Substitutions in a minibinder against an Agenet domain-containing protein

The target was an Agenet domain-containing protein from asterids.

Target sequence: MSDPDHFKKGTEVEVSSNDNGFRGAWYAGTVVKSKNNKRSMVVEYKTLMADESGTKPLRETLDVVQLRPLPPREKRQVDFKFSDEVDAYYNDGWWEGVITGVVPGDRYSVFFRATREQLEFSRTELRLHREWVYGKWVPPLQEQEEEVASMLKCEP

Starting binder sequence: MKSLEERIEEILKKRFKDYEVDVYFDEDSGALHIIVTNKETGKIEVLLSIYKDDGKYHVQYYAKNPDLKKDLEEVIDEILEEVKKQ

Predicted complex (target, then binder):
């Protein structure tokens, strides 16, 4: 149950491409204004540019369903584990992947199902993957992750 | 002649009928990744990685619950036999 008022002017958001078969990334941006009785939003991207010189941020009119709020920050630094579903920051966007290995130096191998590639990322380039579903984050951000619940996410 | 991925997919489809099964061989790392995804949620419920290091095969896996773990464990040897045929 998404409330269009979540996306008032100035709200920081992430934008998805509706071309799910091509890209699975979220791109950061800011709402500029609403259109079509709040069914569409004009968003200015944080890092994507409209021109080759890189001087003008890209703006697009998007269906509200393509927007979500910025994901919540984790309360603590996350130690990612094999099979954790993550977003990796790559080419101005957050791309969904899965941890396939832990590498020395706070680095991780991540496999991307959409592109069938495996790449290495530092901890700071990763975040736990979350979905915005009917106005809620899934999984929800908890005040504390119980050790049992955390172990179940990584259970062999 | 069927590829390794196709042969492994056939094995897994019998066990994980109601799931999406993806098999991928990563040539850069030499790892085989097997991903079993819930079709409705899009979440990974089984991940199996097999890689060869110093002439030995290493297996790492995750399963969401004990039933999926049992299902996976019943086919791991069959999957390894297919990998060794390469």

All structures and effects on binding were estimated by computation, and none was tested experimentally.

Changing the binder's histidine 33 to glutamine, tyrosine 62 to histidine and lysine 69 to valine was predicted to lower binding sharply. On strand 2, His33 had packed against target Thr100 and Phe111 and hydrogen-bonded to Gln118, whereas glutamine only grazed the surface. His62, on strand 4, lost tyrosine's contact with target Phe82, and position 69 lay outside the interface. Reduced ring packing probably contributed.

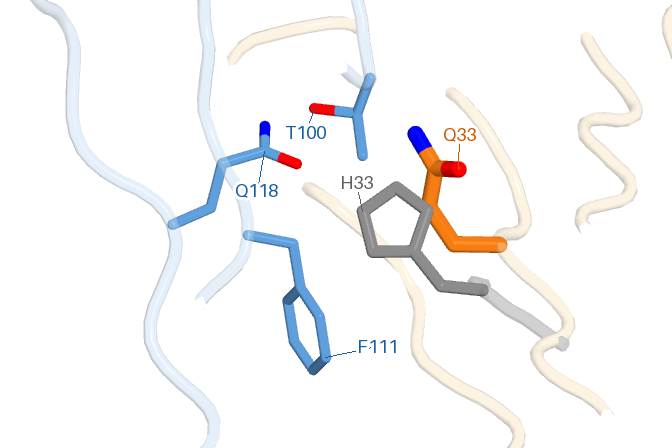
Histidine 33 (gray) to glutamine (orange), with target Thr100, Phe111 and Gln118 (blue). These views use one predicted model apiece and draw its polar contacts as dashes; the description keeps to bonds found in a majority of the models.

Substituting leucine 4 to valine, alanine 31 to glutamine and aspartate 71 to lysine likely made the binder tighter than the starting design. Unlike alanine, Gln31 reached from strand 2 to hydrogen-bond with the target's Thr100 backbone and Gln118. The pose shifted, and binder Asp26 also bonded to Gln118. The other two positions, both helical, made no steady contact, though their contribution could not be excluded. This design became the running best.

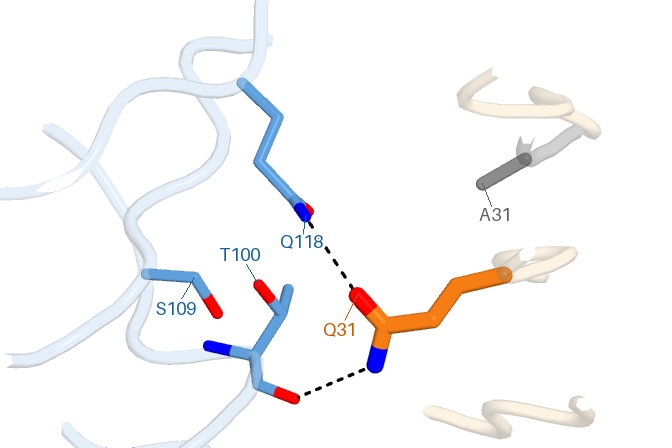
Alanine 31 to glutamine, with target Thr100, Ser109 and Gln118.

Against the running best, the design with isoleucine 35 to valine, glutamine 60 to leucine and tyrosine 62 to valine lost on predicted affinity. Val35 still touched target Phe111, and both strand 4 replacements still touched Phe82. However, hydrogen bonds from binder Asp26 and Gly42 to target Gln118 and Arg113 disappeared, which greater aliphatic character apparently could not offset.

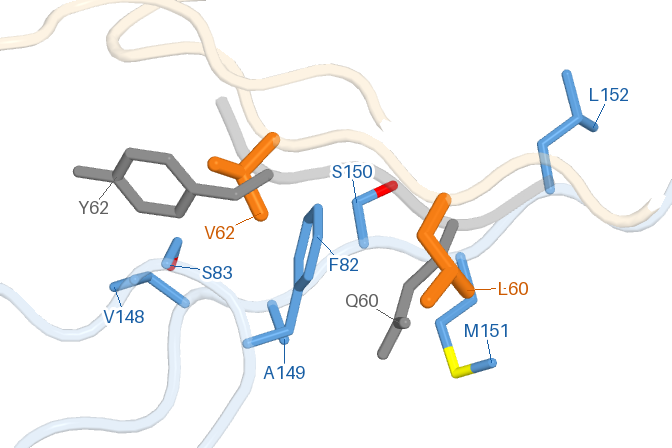
Tyrosine 62 to valine and glutamine 60 to leucine, with target residues including Phe82 and Ser83.

In silico, valine 23 to isoleucine, histidine 33 to tryptophan and isoleucine 76 to valine greatly lowered affinity. No reliable binding mode emerged. Tryptophan may have been too bulky for histidine's place beside target Thr100 and Gln118, but Val23, whose backbone had bonded to target Arg116, changed too.

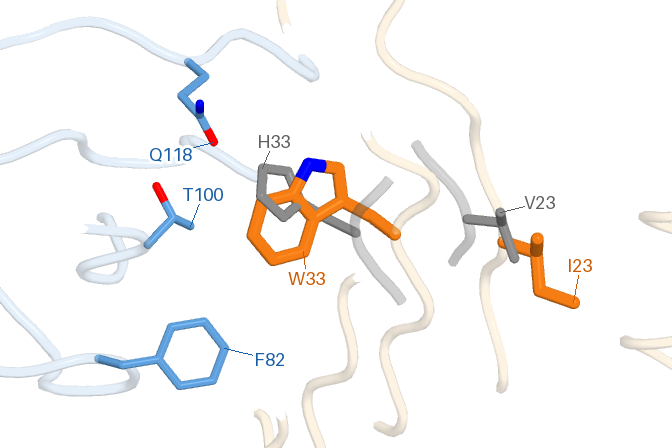
Histidine 33 to tryptophan and valine 23 to isoleucine, with target Phe82, Thr100 and Gln118.

Introducing tyrosine 24 to serine, isoleucine 35 to valine and glycine 42 to tyrosine was expected to weaken binding greatly. Tyr24, on strand 1, had rested against target Phe111 and Arg116, while the small serine merely brushed Gln118. Tyr42 kept the loop's backbone bond to target Arg113, so the missing ring at position 24 was a plausible cause.

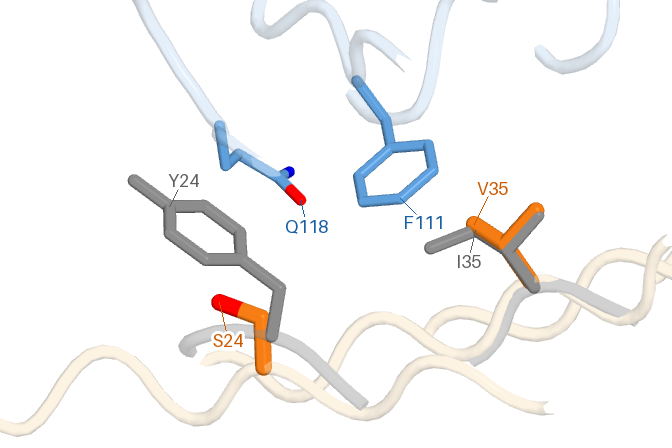
Tyrosine 24 to serine and isoleucine 35 to valine near target Phe111 and Gln118, with the old binder superposed on the new pose.

Lysine 84 to asparagine likely left the binder neither tighter nor looser. Neither side chain steadily engaged the target from this end of helix 2, and the running best was retained.

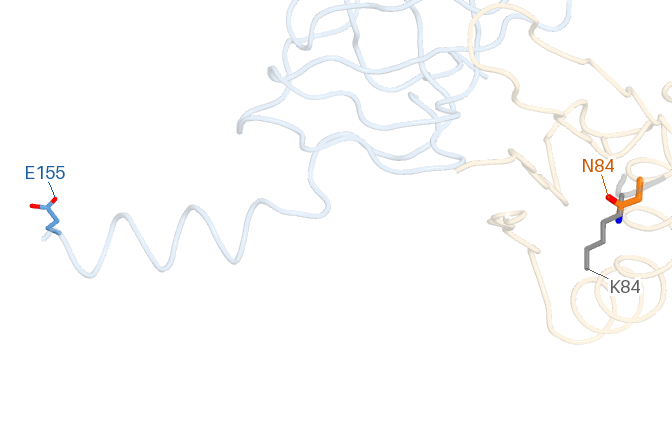
Lysine 84 to asparagine, with target Glu155.

The design with isoleucine 44 to valine, valine 59 to isoleucine and alanine 63 to lysine lost heavily to the running best on predicted affinity. It could not be placed confidently on the target. Only loop residue Ile44 had made steady contacts, packing against target Val98 and Arg113 and bonding through its backbone to Glu85. Shortening it may have mattered, as may disturbing strand 4.

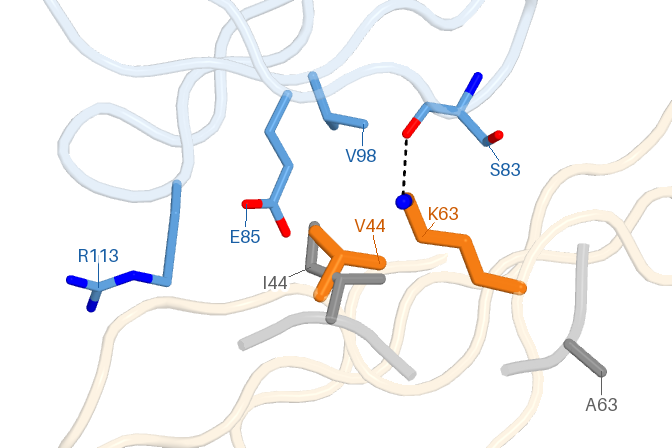
Isoleucine 44 to valine and alanine 63 to lysine, with target Ser83, Glu85, Val98 and Arg113.

In the model, tyrosine 24 to isoleucine, glutamine 60 to glutamate and glutamate 73 to arginine lowered affinity. Ile24 still met target Phe111 and Arg116, and Glu60 still met Phe82, but the pose moved and binder Asp26 left Gln118. A branched side chain perhaps replaced the flat ring poorly, or a negative charge was unwelcome beside Phe82.

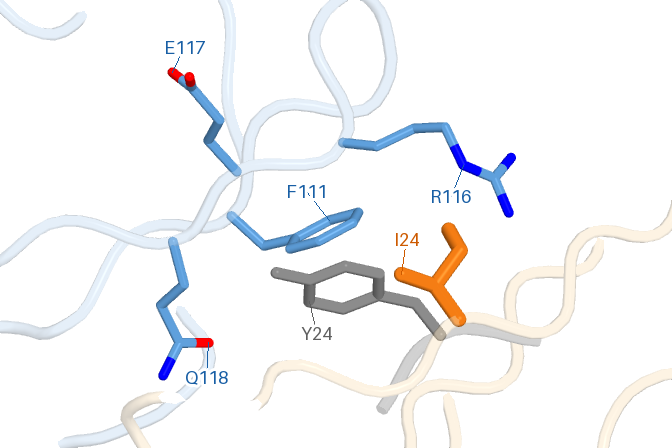
Tyrosine 24 to isoleucine, with target Phe111, Arg116, Glu117 and Gln118.

Introducing tyrosine 24 to tryptophan, glutamine 60 to phenylalanine and lysine 84 to valine was predicted to reduce binding substantially. Trp24 kept tyrosine's partners and reached target Glu117, while Phe60 lay against Phe82. Yet the binder shifted, breaking its Val23 backbone bond to target Arg116. The larger rings may have been hard to accommodate.

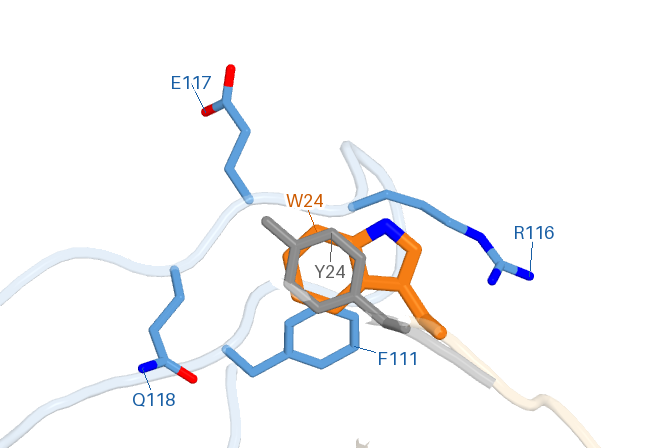
Tyrosine 24 to tryptophan, with target Phe111, Arg116, Glu117 and Gln118.

Isoleucine 35 to valine, leucine 47 to glycine and serine 49 to alanine likely made the binder much looser. The model found no dependable pose. Leu47 and Ser49, on strand 3, had both packed against target Phe82, and Ile35 against Phe111. Trimming all three presumably removed needed surface, and glycine also tends to destabilize strands.

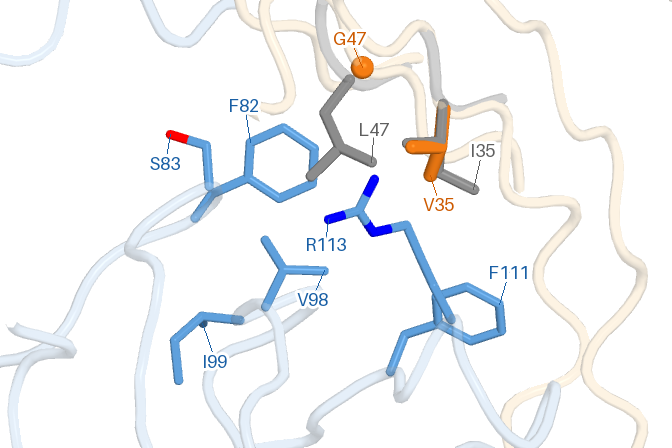
Leucine 47 to glycine and isoleucine 35 to valine, superposed on the earlier pose, with target residues including Phe82 and Phe111.

Against the running best, the asparagine 65 to valine design roughly tied on predicted affinity. The pose shifted, but neither residue at this loop position made steady target contact, and the substitution was not kept.

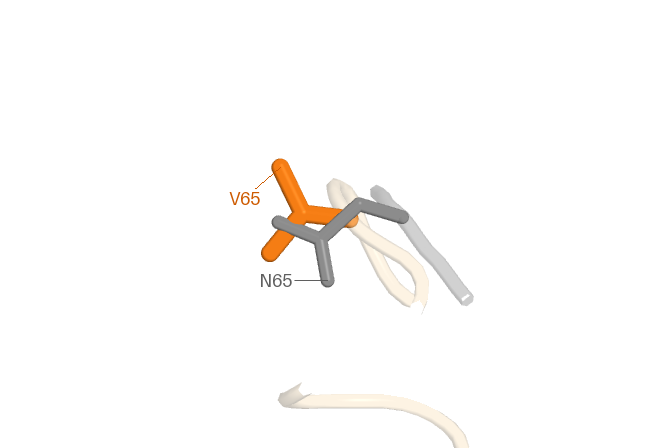
Asparagine 65 to valine, with no target residue close enough to draw.

In silico, leucine 80 to isoleucine left affinity essentially unaltered and was not carried forward. This helix 2 position stayed off the interface. Binder Asp26 lost its hydrogen bond to target Gln118, suggesting that this bond alone mattered little.

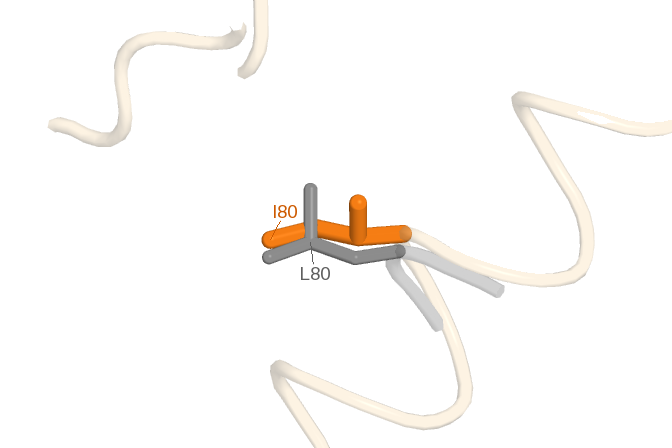
Leucine 80 to isoleucine, with the old binder superposed on the new pose and no target residue nearby.

Introducing lysine 64 to glycine, glutamate 73 to arginine and leucine 80 to methionine was expected to impair binding severely. No credible complex formed. None of these loop and helix positions had steadily touched the target, so contacts did not explain the result.

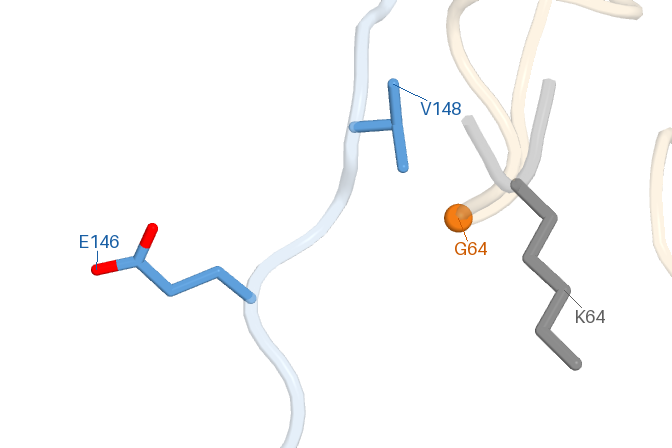
Lysine 64 to glycine, superposed on the earlier pose, with target Glu146 and Val148.

Leucine 47 to methionine, glutamine 60 to lysine and leucine 80 to alanine likely made the binder no tighter or looser. Flexible Met47 kept target Phe82 and Ser83 and reached Val98, while Lys60 stayed against Phe82. Binder Asp26 and Gly42 lost their hydrogen bonds to the target, so gains and losses may have balanced. The running best stood.

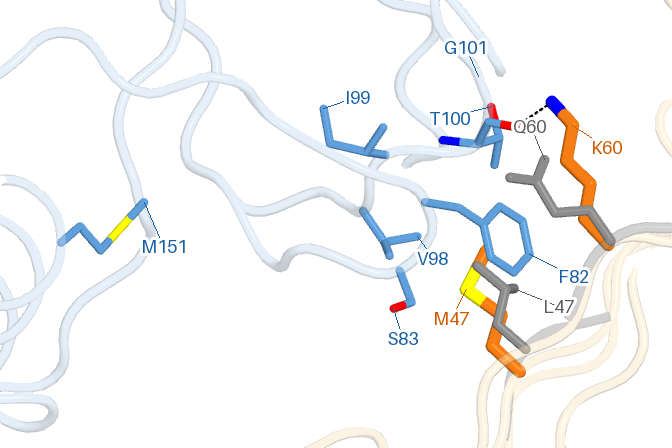
Leucine 47 to methionine and glutamine 60 to lysine, with target residues including Phe82, Ser83 and Val98.

Against the running best, the tyrosine 24 to phenylalanine design won on predicted affinity and took its place. Without the hydroxyl, the ring kept target Phe111 and Arg116 and added Arg113. Binder His33 regained Phe111, and Glu5 replaced Asp22 as the salt-bridge partner of target Arg116, although the Val23 and Asp26 hydrogen bonds were lost. A nonpolar six-membered ring apparently fitted best between Phe111 and the arginine side chains.

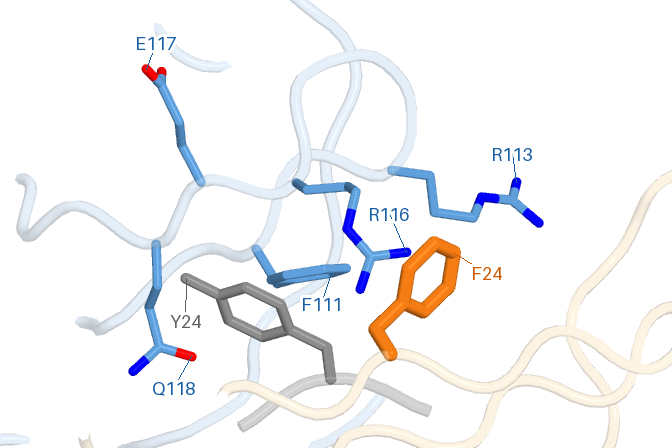
Tyrosine 24 to phenylalanine, with target Phe111, Arg113, Arg116, Glu117 and Gln118.

In the model, leucine 47 to isoleucine lowered affinity. Ile47 retained target Phe82 and Ser83 and added Val98, but the pose shifted, undoing the new contacts of binder Glu5, Phe24 and His33. Since methionine had reached Val98 in a design with no net loss, branching next to the backbone was a plausible culprit.

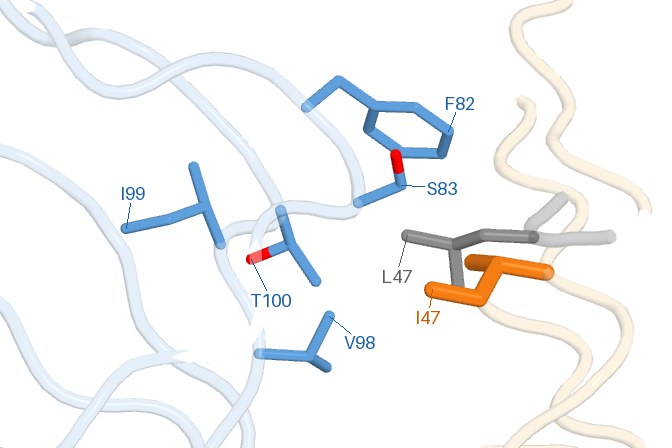
Leucine 47 to isoleucine, with target residues including Phe82, Ser83 and Val98.

Introducing serine 29 to histidine, isoleucine 35 to valine and serine 49 to asparagine was predicted to lower binding steeply. His29 gave its loop a contact with target Val103, and Asn49 remained against Phe82. However, Val35 lost target Arg113, and binder Phe24 lost both Arg113 and Arg116. New salt bridges to Arg116 apparently could not replace that packing.

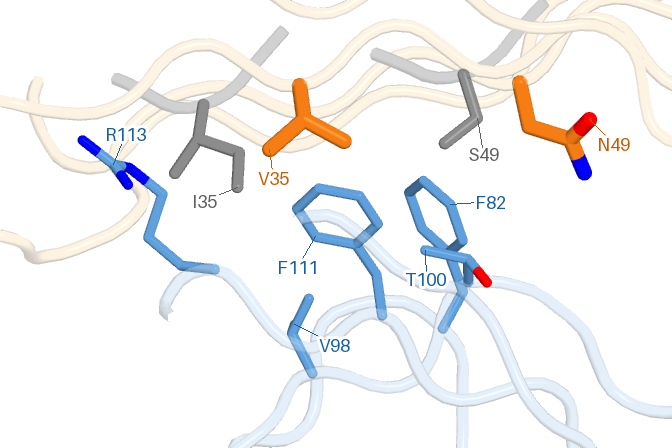
Isoleucine 35 to valine and serine 49 to asparagine, with target residues including Phe82, Phe111 and Arg113.

The best design overall carried leucine 4 to valine, tyrosine 24 to phenylalanine, alanine 31 to glutamine and aspartate 71 to lysine. Its interface was modeled confidently, although Gln31 was no longer among the steady contacts.

Final binder sequence: MKSVEERIEEILKKRFKDYEVDVFFDEDSGQLHIIVTNKETGKIEVLLSIYKDDGKYHVQYYAKNPDLKKKLEEVIDEILEEVKKQ

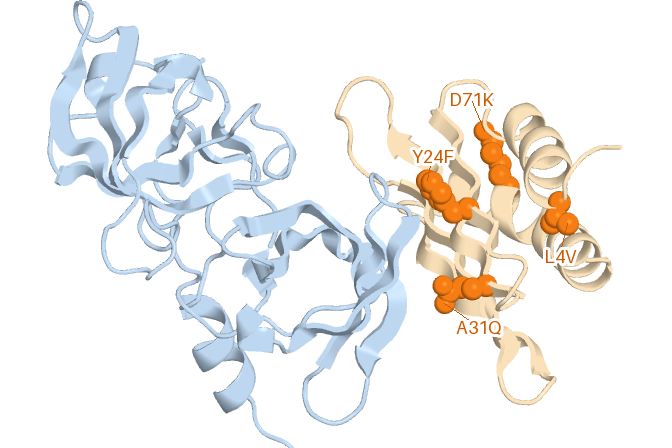
The final complex, with the target pale blue, the binder pale orange and the substituted side chains as orange spheres.

The predictions favored a binder whose strands covered two aromatic patches on the target. Around target Phe111, they favored phenylalanine at binder position 24, a full-length isoleucine at 35, and histidine at 33, which combined ring packing with a hydrogen bond to target Gln118. Around target Phe82, they favored leucine at 47, with methionine apparently tolerated, supported by Ser49, Gln60 and Tyr62. Binder Ile44 covered target Val98 and bonded through its backbone to Glu85, while binder Glu5, Thr37 and Lys43 supplied polar partners for target Arg116, Arg113 and Glu85, respectively.

The clearest substitution to avoid was isoleucine at 47. Designs that shortened residues 35, 44 or 47, replaced His33 or Tyr62, or put serine, isoleucine or tryptophan at 24 also fared worse, though always alongside other changes. Overall, the predictions favored closely fitted side chains over simply adding bulk or contacts.